An arginine on a helix of the target, the molybdopterin synthase sulfur carrier subunit from Saccharospirillaceae, stood out in the binding site: the starting antibody Fv met it with both acidic and aromatic side chains.

Target: MSTYTVKFFARLREQTGTGSLEVPLEDAATLSALKAYLLAQYPQWQGALSGQLLTAVNQTMVSGDQTLKAGDEVAWFPPVTGG

Starting Fv: VH: EVQLVESGGGLVQPGGSLRLSCAASGFTFSSSMMNWVRQAPGKGLEWVGEINNKKGSYTTHYAESVKGRFTISRDDSKNSLYLQMNSLKTEDTAVYYCAREDFEHTDSDYHYIGFDPWGQGTTVTVSS VL: DIVMTQTPLSLSVTPGQPASISCKSSQSFPEIIAKTIVNWVLQKPGQSPQRLIYELSNRASGVPDRFSGSGSGTDFTLKISRVEAEDVGVYYCMQEWNLFTFGQGTKLEIK

Co-folded model of the target and the binder:
């Protein structure tokens, strides 16, 4: 089926226990729907996903909701604290 | 002391099978994501595959060169990682290392610090 | 798969002189992504690989400050400001964006 990839970096890899997974587009077609979908499917990830995350779609940082399409790569990073 | 020890290497004919083991100690194995990396004689490092922990639903990923032939598994109660190798080819000849994905936490940051430790390796030779 | 291409594949360096190793990726990475997914690994003669640089530019514990990593886009560099005899070995760059891929390795020798 049509899917896109979610990637977890830095502490999110440790907190989710994985670096990536495939998501069916029909199950979550926007960034906001994706977060809700993952928390429903993976309640053990609530600690990882409940805070603010930096988001990139296809290697472009985004700051709001966005429609996703098959083959997209969604990357989540924890917030940057000072330099 | 954090330690990984591979075993099970040996000589096998093309088309054969072999099962490698990696024994872990000195850390909470069940919380770690684990990897296999190989090195053919006189060649560089090649990532083989990973297995995630329970939070990651024990999912596995493989390099294309081994997909469908190799299977990674783990037994958290025995602190052990395994690599089942089937349909072996001469190009699978290598030293096989297991490695832990490591993380470092500071007061304000987490860092993914790569593979540490690596085991000492076990040698697989696929030859007629 | 993302290909990591190292140059040179071998170099001989007089002790005390600098060394520079290039790693070029087949896919471009913006700086903020590159900072999380590029690593360097060292394999000393007869030893297992060991971490050297993580998250592009951070030295692993015990790594001297003469080692530095940098880069973005497709071009990443490991520099050694003053090569010492203990630095001999094979240096690999590694990407972590899409699974894991190593470069071919660069063998550093002393001359």
């Amino acid at each position: 089926m049509s899917t896109y990839t979610v990637k977890f970096f830095a502490r999110l890899r440790e907190q989710t226990g994985t670096g990536s997974l495939e998501v069916p587009l029909e199950d979550a077609a926007t960034l906001s729907a994706l977060k809700a979908y993952l928390l429903a499917q993976y309640p053990q990830w609530q600690g990882a996903l409940s805070g603010q995350l930096l988001t990139a779609v296809n290697q472009t940082m985004v700051s709001g909701d966005q429609t996703l399409k098959a083959g997209d790569e969604v990357a989540w990073f924890p917030p940057v604290t000072g330099g | 002391e954090v330690q990984l020890v591979e075993s099970g290497g040996g000589l096998v004919q093309p088309g054969g099978s072999l099962r490698l083991s990696c024994a872990a100690s000195g850390f909470t194995f069940s919380s770690s994501m684990m990897n296999w990396v190989r090195q053919a004689p006189g060649k560089g490092l090649e990532w083989v595959g990973e297995i995630n922990n329970k939070k990651g639903s024990y999912t596995t990923h493989y390099a294309e060169s081994v997909k469908g032939r190799f299977t990674i598994s783990r037994d958290d109660s025995k602190n052990s990682l395994y690599l089942q190798m089937n349909s072996l080819k001469t190009e699978d000849t290598a030293v096989y290392y297991c490695a832990r994905e490591d993380f470092e936490h500071t007061d304000s940051d987490y860092h993914y610090i790569g593979f540490d430790p690596w085991g000492q390796g076990t040698t697989v030779t696929v030859s007629s | 798969d993302i290909v990591m291409t190292q140059t040179p594949l071998s170099l001989s360096v007089t002790p005390g002189q600098p060394a520079s190793i290039s790693c070029k990726s087949s896919q471009s990475f913006p700086e903020i992504i590159a900072k999380t997914i590029v690593n360097w690994v060292l394999q000393k003669p007869g030893q297992s690989p060991q971490r050297l640089i993580y998250e592009l530019s951070n030295r692993a514990s015990g790594v001297p400050d003469r080692f530095s990593g940098s880069g973005s886009g497709t071009d990443f560099t490991l520099k050694i400001s003053r090569v010492e005899a203990e630095d001999v070995g094979v240096y690999y760059c590694m990407q972590e964006w899409n699974l894991f891929t190593f470069g071919q390795g660069t063998k550093l020798e002393i001359k």

Numbering runs sequentially along each chain, and residues not assigned to the heavy or light chain are the target's. All structures and binding outcomes were computed, and none was checked by experiment.

The arginine, R13, formed salt bridges with heavy-chain E50 and E101. Heavy-chain CDR-H2 lay along T16 to T18, while the light chain covered F9, Q59 and their neighbours. Each variant was built on and compared with the best design so far, the parent sequence.

## Variant 1: light-chain T36V + F100L

Light-chain T36 rested on F77, and light-chain F100 grazed R13. Introduced into the parent sequence, T36V + F100L produced no net change in predicted binding. The valine reached F9 as well as F77, but the leucine found no lasting partner and heavy-chain F103 left R13. Neither substitution was kept.

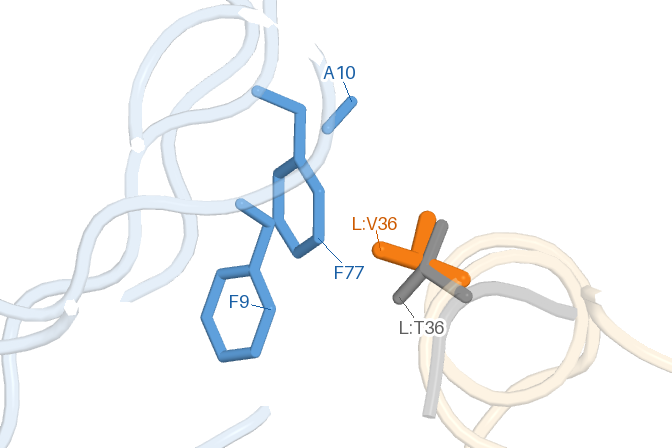
Light-chain T36V beside F9, A10 and F77, with the old side chain gray, the new one orange and target residues blue. The close-ups each come from a single predicted structure, whose polar contacts are dashed; the discussion ignores those that don't recur across predictions.

## Variant 2: light-chain W97D

Light-chain W97 lay against K7, F9, Q59, E73 and A75, with hydrogen bonds to K7 and E73. W97D weakened the predicted interaction and was dropped. No reliable pose emerged, but a small acid probably could not replace the broad ring, especially near acidic E73.

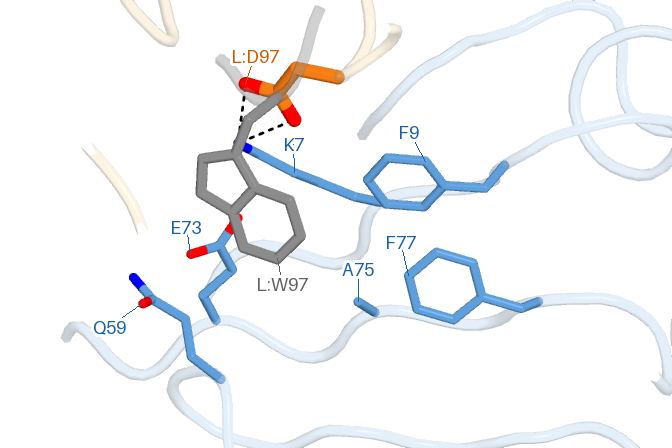
Light-chain W97D with K7, F9, Q59, E73, A75 and F77.

## Variant 3: heavy-chain K55L + light-chain P30Q

Heavy-chain K55 made backbone hydrogen bonds to Q44 and W45, and light-chain P30 touched Q59. In modelled binding, this variant was essentially unchanged, and the parent sequence stayed. The pose shifted, placing the leucine against G17, T18 and Y42 and the glutamine against M61. New hydrogen bonds to G17 and S20 may have offset losses that included the salt bridge from heavy-chain E50 to R13.

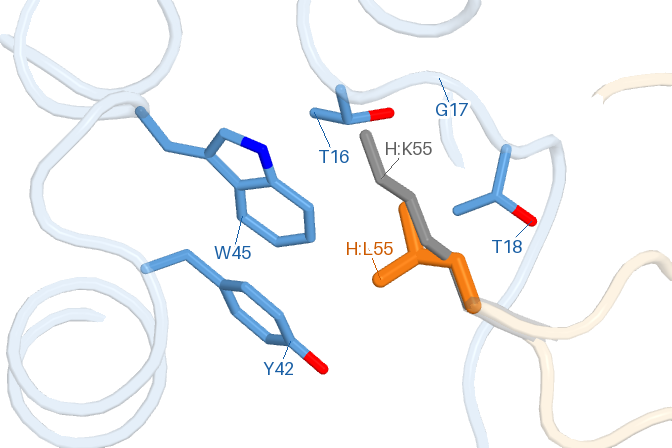
Heavy-chain K55L near G17, T18, Y42 and W45, with the old binder laid onto the new pose.

## Variant 4: light-chain F29S

Light-chain F29 leaned on Q59. The F29S variant showed greatly reduced predicted binding and was discarded. It could not be placed with confidence; the phenyl ring may have supported the shape of CDR-L1 besides covering Q59.

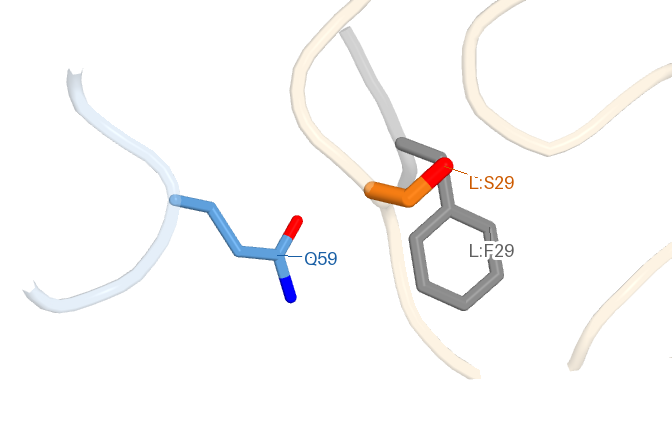
Light-chain F29S near Q59, with the variant laid onto the earlier pose.

## Variant 5: heavy-chain N53Q

Heavy-chain N53 only brushed T16 and G17. Predicted affinity after N53Q was about the same, so it was not kept. The longer amide settled against G17 while light-chain W97 lost its packing against E73, apparently an even exchange.

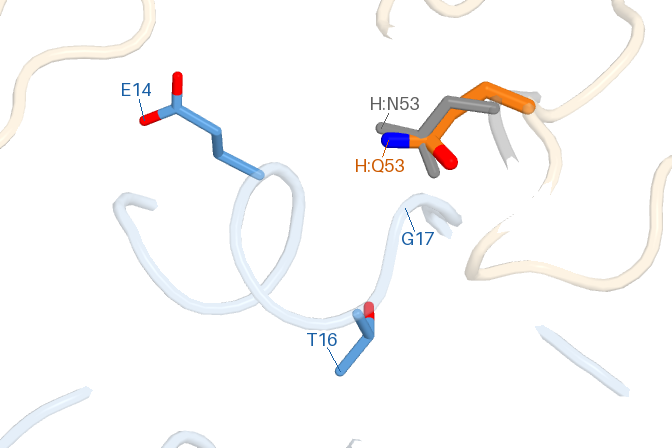
Heavy-chain N53Q with E14, T16 and G17.

## Variant 6: heavy-chain G56Y

Heavy-chain G56 shared a backbone-to-backbone hydrogen bond with T16. With G56Y, the binder was predicted to grip the target far worse, and glycine stayed. There was no dependable pose. This close approach probably needed glycine's small size or its unusual backbone angles.

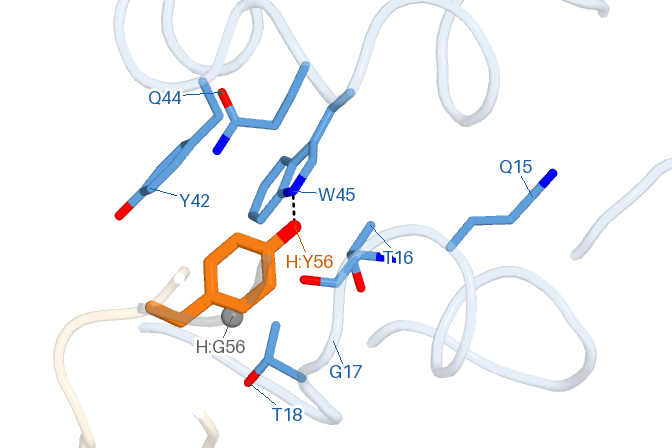
Heavy-chain G56Y with Q15 to T18, Y42, Q44 and W45.

## Variant 7: heavy-chain Y112T + light-chain Q27G

Heavy-chain Y112 sat against R13, and light-chain Q27 skimmed Q59. Together, the substitutions produced no net change in computed binding and were set aside. The threonine just reached A10, and the glycine stayed marginally near Q59. Light-chain I33 gained M61, while heavy-chain F103 lost E14. The tyrosine ring seemed dispensable in this combination.

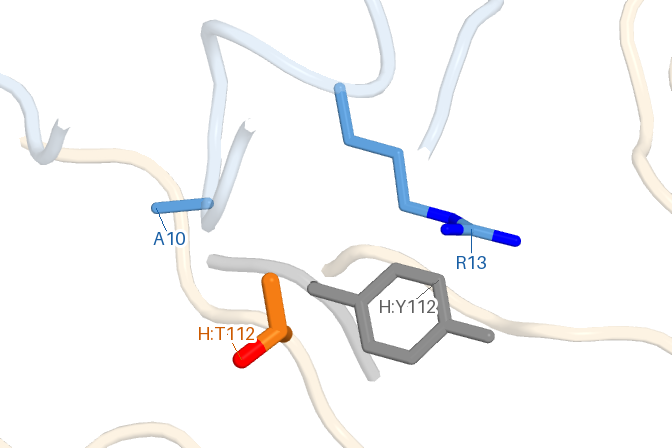
Heavy-chain Y112T with A10 and R13.

## Variant 8: heavy-chain N52G

Heavy-chain N52 touched G17 and T18 and hydrogen-bonded to the latter. N52G greatly strengthened the predicted interaction and entered the parent sequence. The glycine itself hardly met G17, but heavy-chain N53 now paired its backbone with that of G17. Heavy-chain T59 and H61 gained hydrogen bonds to T18 and the S20 backbone, respectively. Removing the side chain probably let the surrounding segment settle against the target loop.

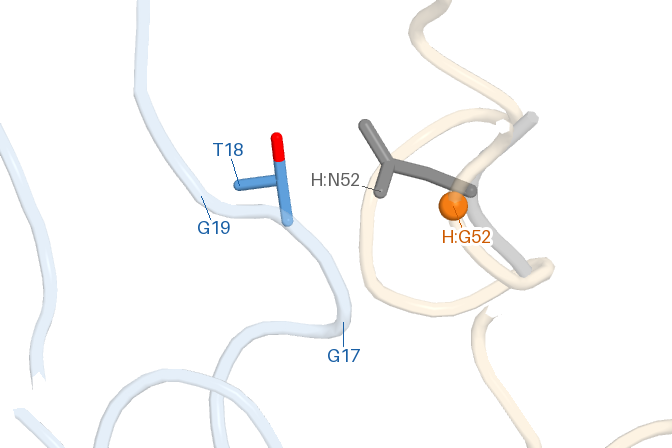
Heavy-chain N52G with G17, T18 and G19.

## Variant 9: light-chain W97V

Light-chain W97 still covered K7, F9, Q59 and A75 and hydrogen-bonded to K7 and E73. In predicted binding, the W97V variant was impaired, and it was dropped. Valine scarcely reached K7 and F9, although light-chain T36 picked up A10. Taken with the aspartate result, this suggested that the site needed the indole's reach and perhaps its hydrogen-bond donor.

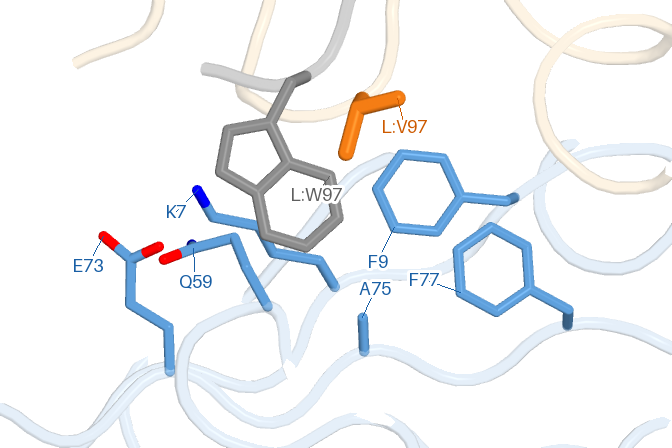
Light-chain W97V with K7, F9, Q59, E73, A75 and F77.

## Variant 10: light-chain Q27G

In the current parent sequence, light-chain Q27 rested against Q59. The Q27G variant showed about the same predicted binding and was not retained. Glycine made no persistent contact, suggesting that the glutamine contributed little.

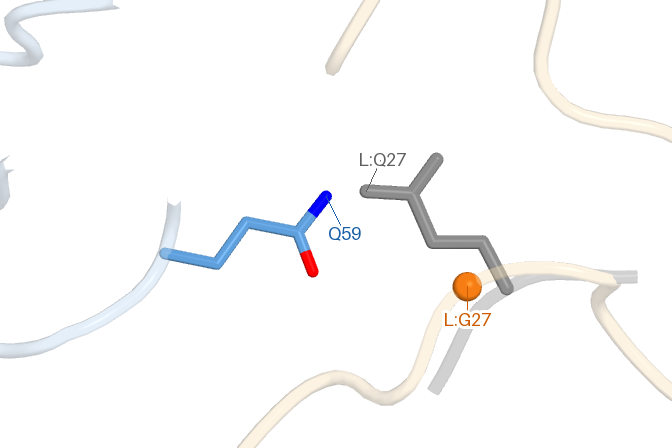
Light-chain Q27G beside Q59.

## Variant 11: light-chain F100M

Light-chain F100 lay at the fringe of R13. Computed affinity after F100M was essentially unchanged, and phenylalanine stayed. Methionine was just as peripheral, and heavy-chain Y112 came off R13, again hinting that this tyrosine contact was optional.

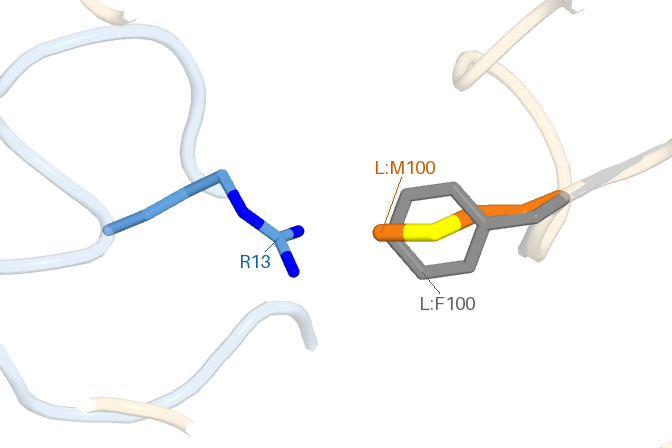
Light-chain F100M beside R13.

## Variant 12: heavy-chain Y110M

Heavy-chain Y110 lay against R11. With Y110M, the modelled binder gripped the target about as well, so the parent sequence stood. Methionine touched both R11 and E14; an aromatic ring was apparently unnecessary here.

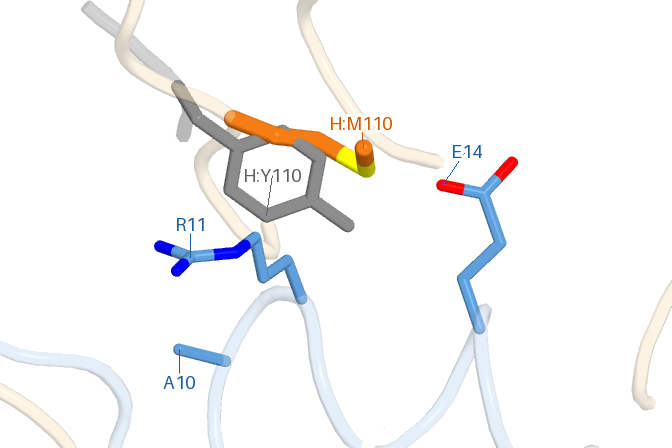
Heavy-chain Y110M with A10, R11 and E14.

## Variant 13: light-chain E96H

Light-chain E96 made only glancing contact with F9. Introduced into the parent sequence, E96H produced a gain in predicted binding and was carried forward. Histidine packed against F9, and light-chain P30 regained Q59. A ring probably suited the nonpolar phenylalanine better than a carboxylate, which is costly to shield from water.

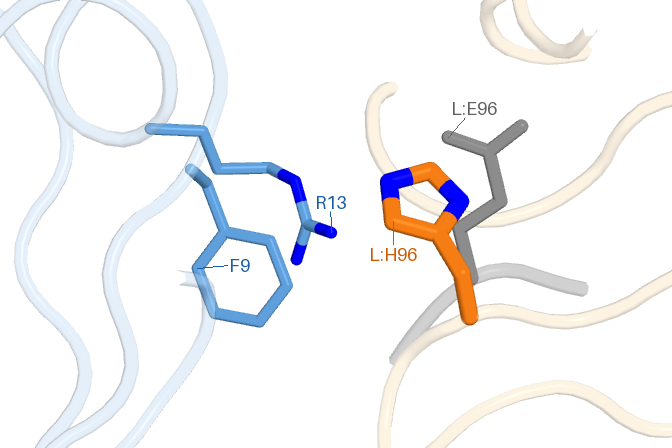
Light-chain E96H with F9 and R13.

## Variant 14: heavy-chain G52R

Heavy-chain G52 lightly brushed G17. G52R sharply weakened the modelled interaction and was rejected. The arginine touched T18 and hydrogen-bonded to the G17 backbone, but brought positive charge near R13, and heavy-chain N53 lost its hold on G17. Crowding was a likely cause, consistent with glycine's advantage over asparagine, and repulsion may have added to it.

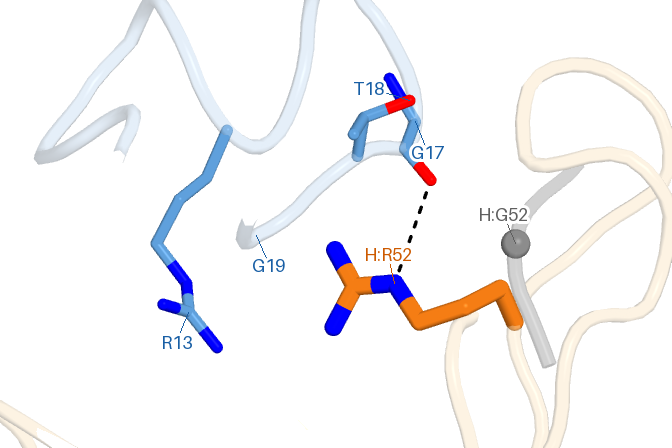
Heavy-chain G52R with R13, G17, T18 and G19.

## Variant 15: heavy-chain G56D + light-chain F100A

Heavy-chain G56 was still bonded to the T16 backbone, and light-chain F100 grazed R13. In computed binding, this variant was severely impaired, and it was discarded. No trustworthy pose emerged. Neither substitution was tested alone, but the glycine replacement was the likelier cause, given the earlier tyrosine result and the tolerance of light-chain position 100.

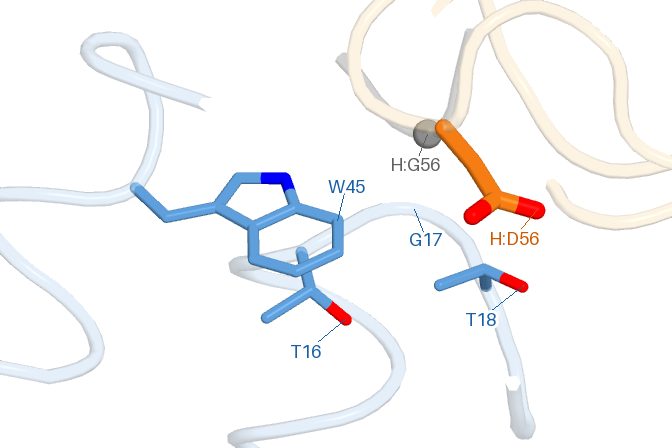
Heavy-chain G56D near T16, G17, T18 and W45, with the variant laid onto the earlier pose.

## Variant 16: heavy-chain Y110T + I113T

Heavy-chain Y110 now touched R11 and E14, while heavy-chain I113 had no stable target contact. The Y110T + I113T variant showed improved predicted binding and became the parent sequence. Heavy-chain T110 kept only R11, and heavy-chain T113 remained without a partner. The contacts did not explain the gain, and neither substitution could be credited alone.

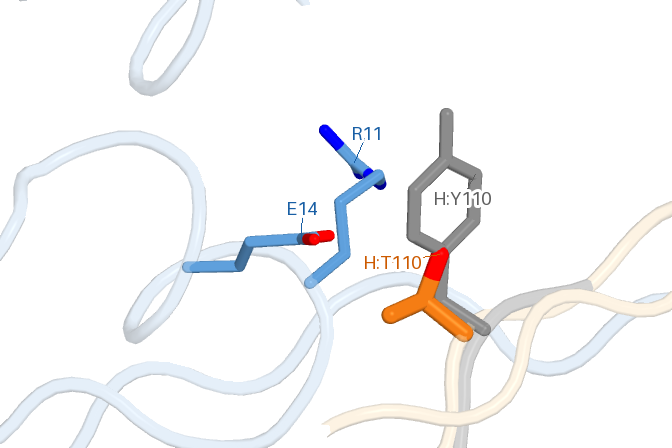
Heavy-chain Y110T with R11 and E14.

## Variant 17: heavy-chain M33Q

Heavy-chain M33 lay across R13, G17 and T18. Expected affinity after M33Q was about the same, and methionine stayed. Glutamine kept G17 and T18 and hydrogen-bonded to the R13 backbone, but heavy-chain H61 lost a hydrogen bond to S20, possibly cancelling the benefit.

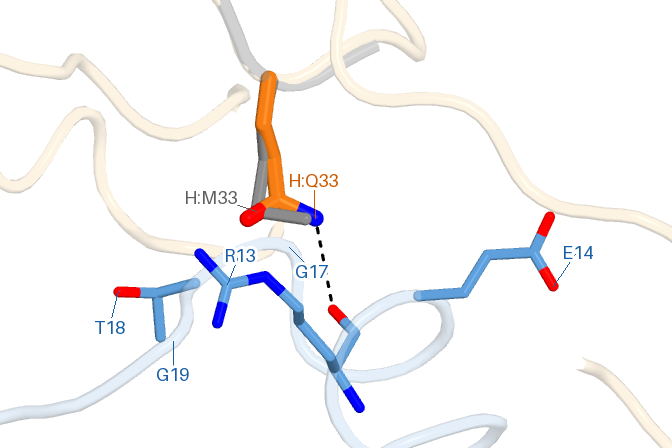
Heavy-chain M33Q with R13, E14, G17, T18 and G19.

## The resulting design

The best design carried heavy-chain N52G + Y110T + I113T and light-chain E96H. It was predicted to bind far better than the starting Fv, with a confidently modelled interface.

Final Fv: VH: EVQLVESGGGLVQPGGSLRLSCAASGFTFSSSMMNWVRQAPGKGLEWVGEIGNKKGSYTTHYAESVKGRFTISRDDSKNSLYLQMNSLKTEDTAVYYCAREDFEHTDSDTHYTGFDPWGQGTTVTVSS VL: DIVMTQTPLSLSVTPGQPASISCKSSQSFPEIIAKTIVNWVLQKPGQSPQRLIYELSNRASGVPDRFSGSGSGTDFTLKISRVEAEDVGVYYCMQHWNLFTFGQGTKLEIK

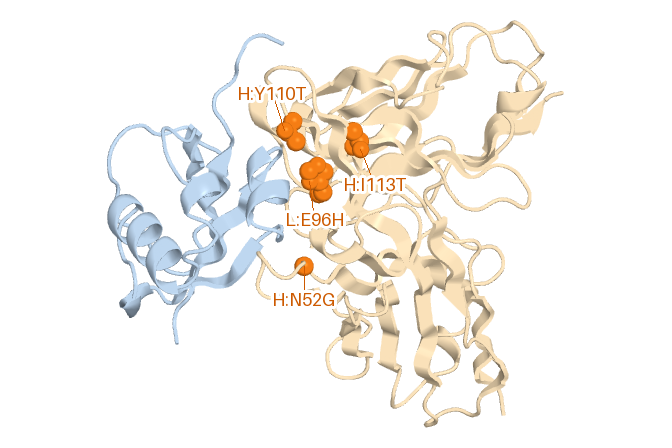
The whole final complex, with the target pale blue, the binder pale orange and side chains that differ from the start as orange spheres.

## What the predictions favored

Along T16 to S20, the predictions favored close backbone contact, with glycine at heavy-chain positions 52 and 56 and hydrogen bonds from heavy-chain N53, T59 and H61. Around F9 and Q59, they favored rings: light-chain W97, H96 and F29. R13 remained held by acidic heavy-chain E50 and E101 and aromatic heavy-chain F103, though these were never substituted.

Heavy-chain positions 33 and 110 and light-chain positions 27 and 100 tolerated change, and threonines at heavy-chain 110 and 113 helped as a pair. The changes to avoid were added bulk at either of those CDR-H2 glycines, including positive charge beside R13, and small side chains in place of light-chain F29 or W97.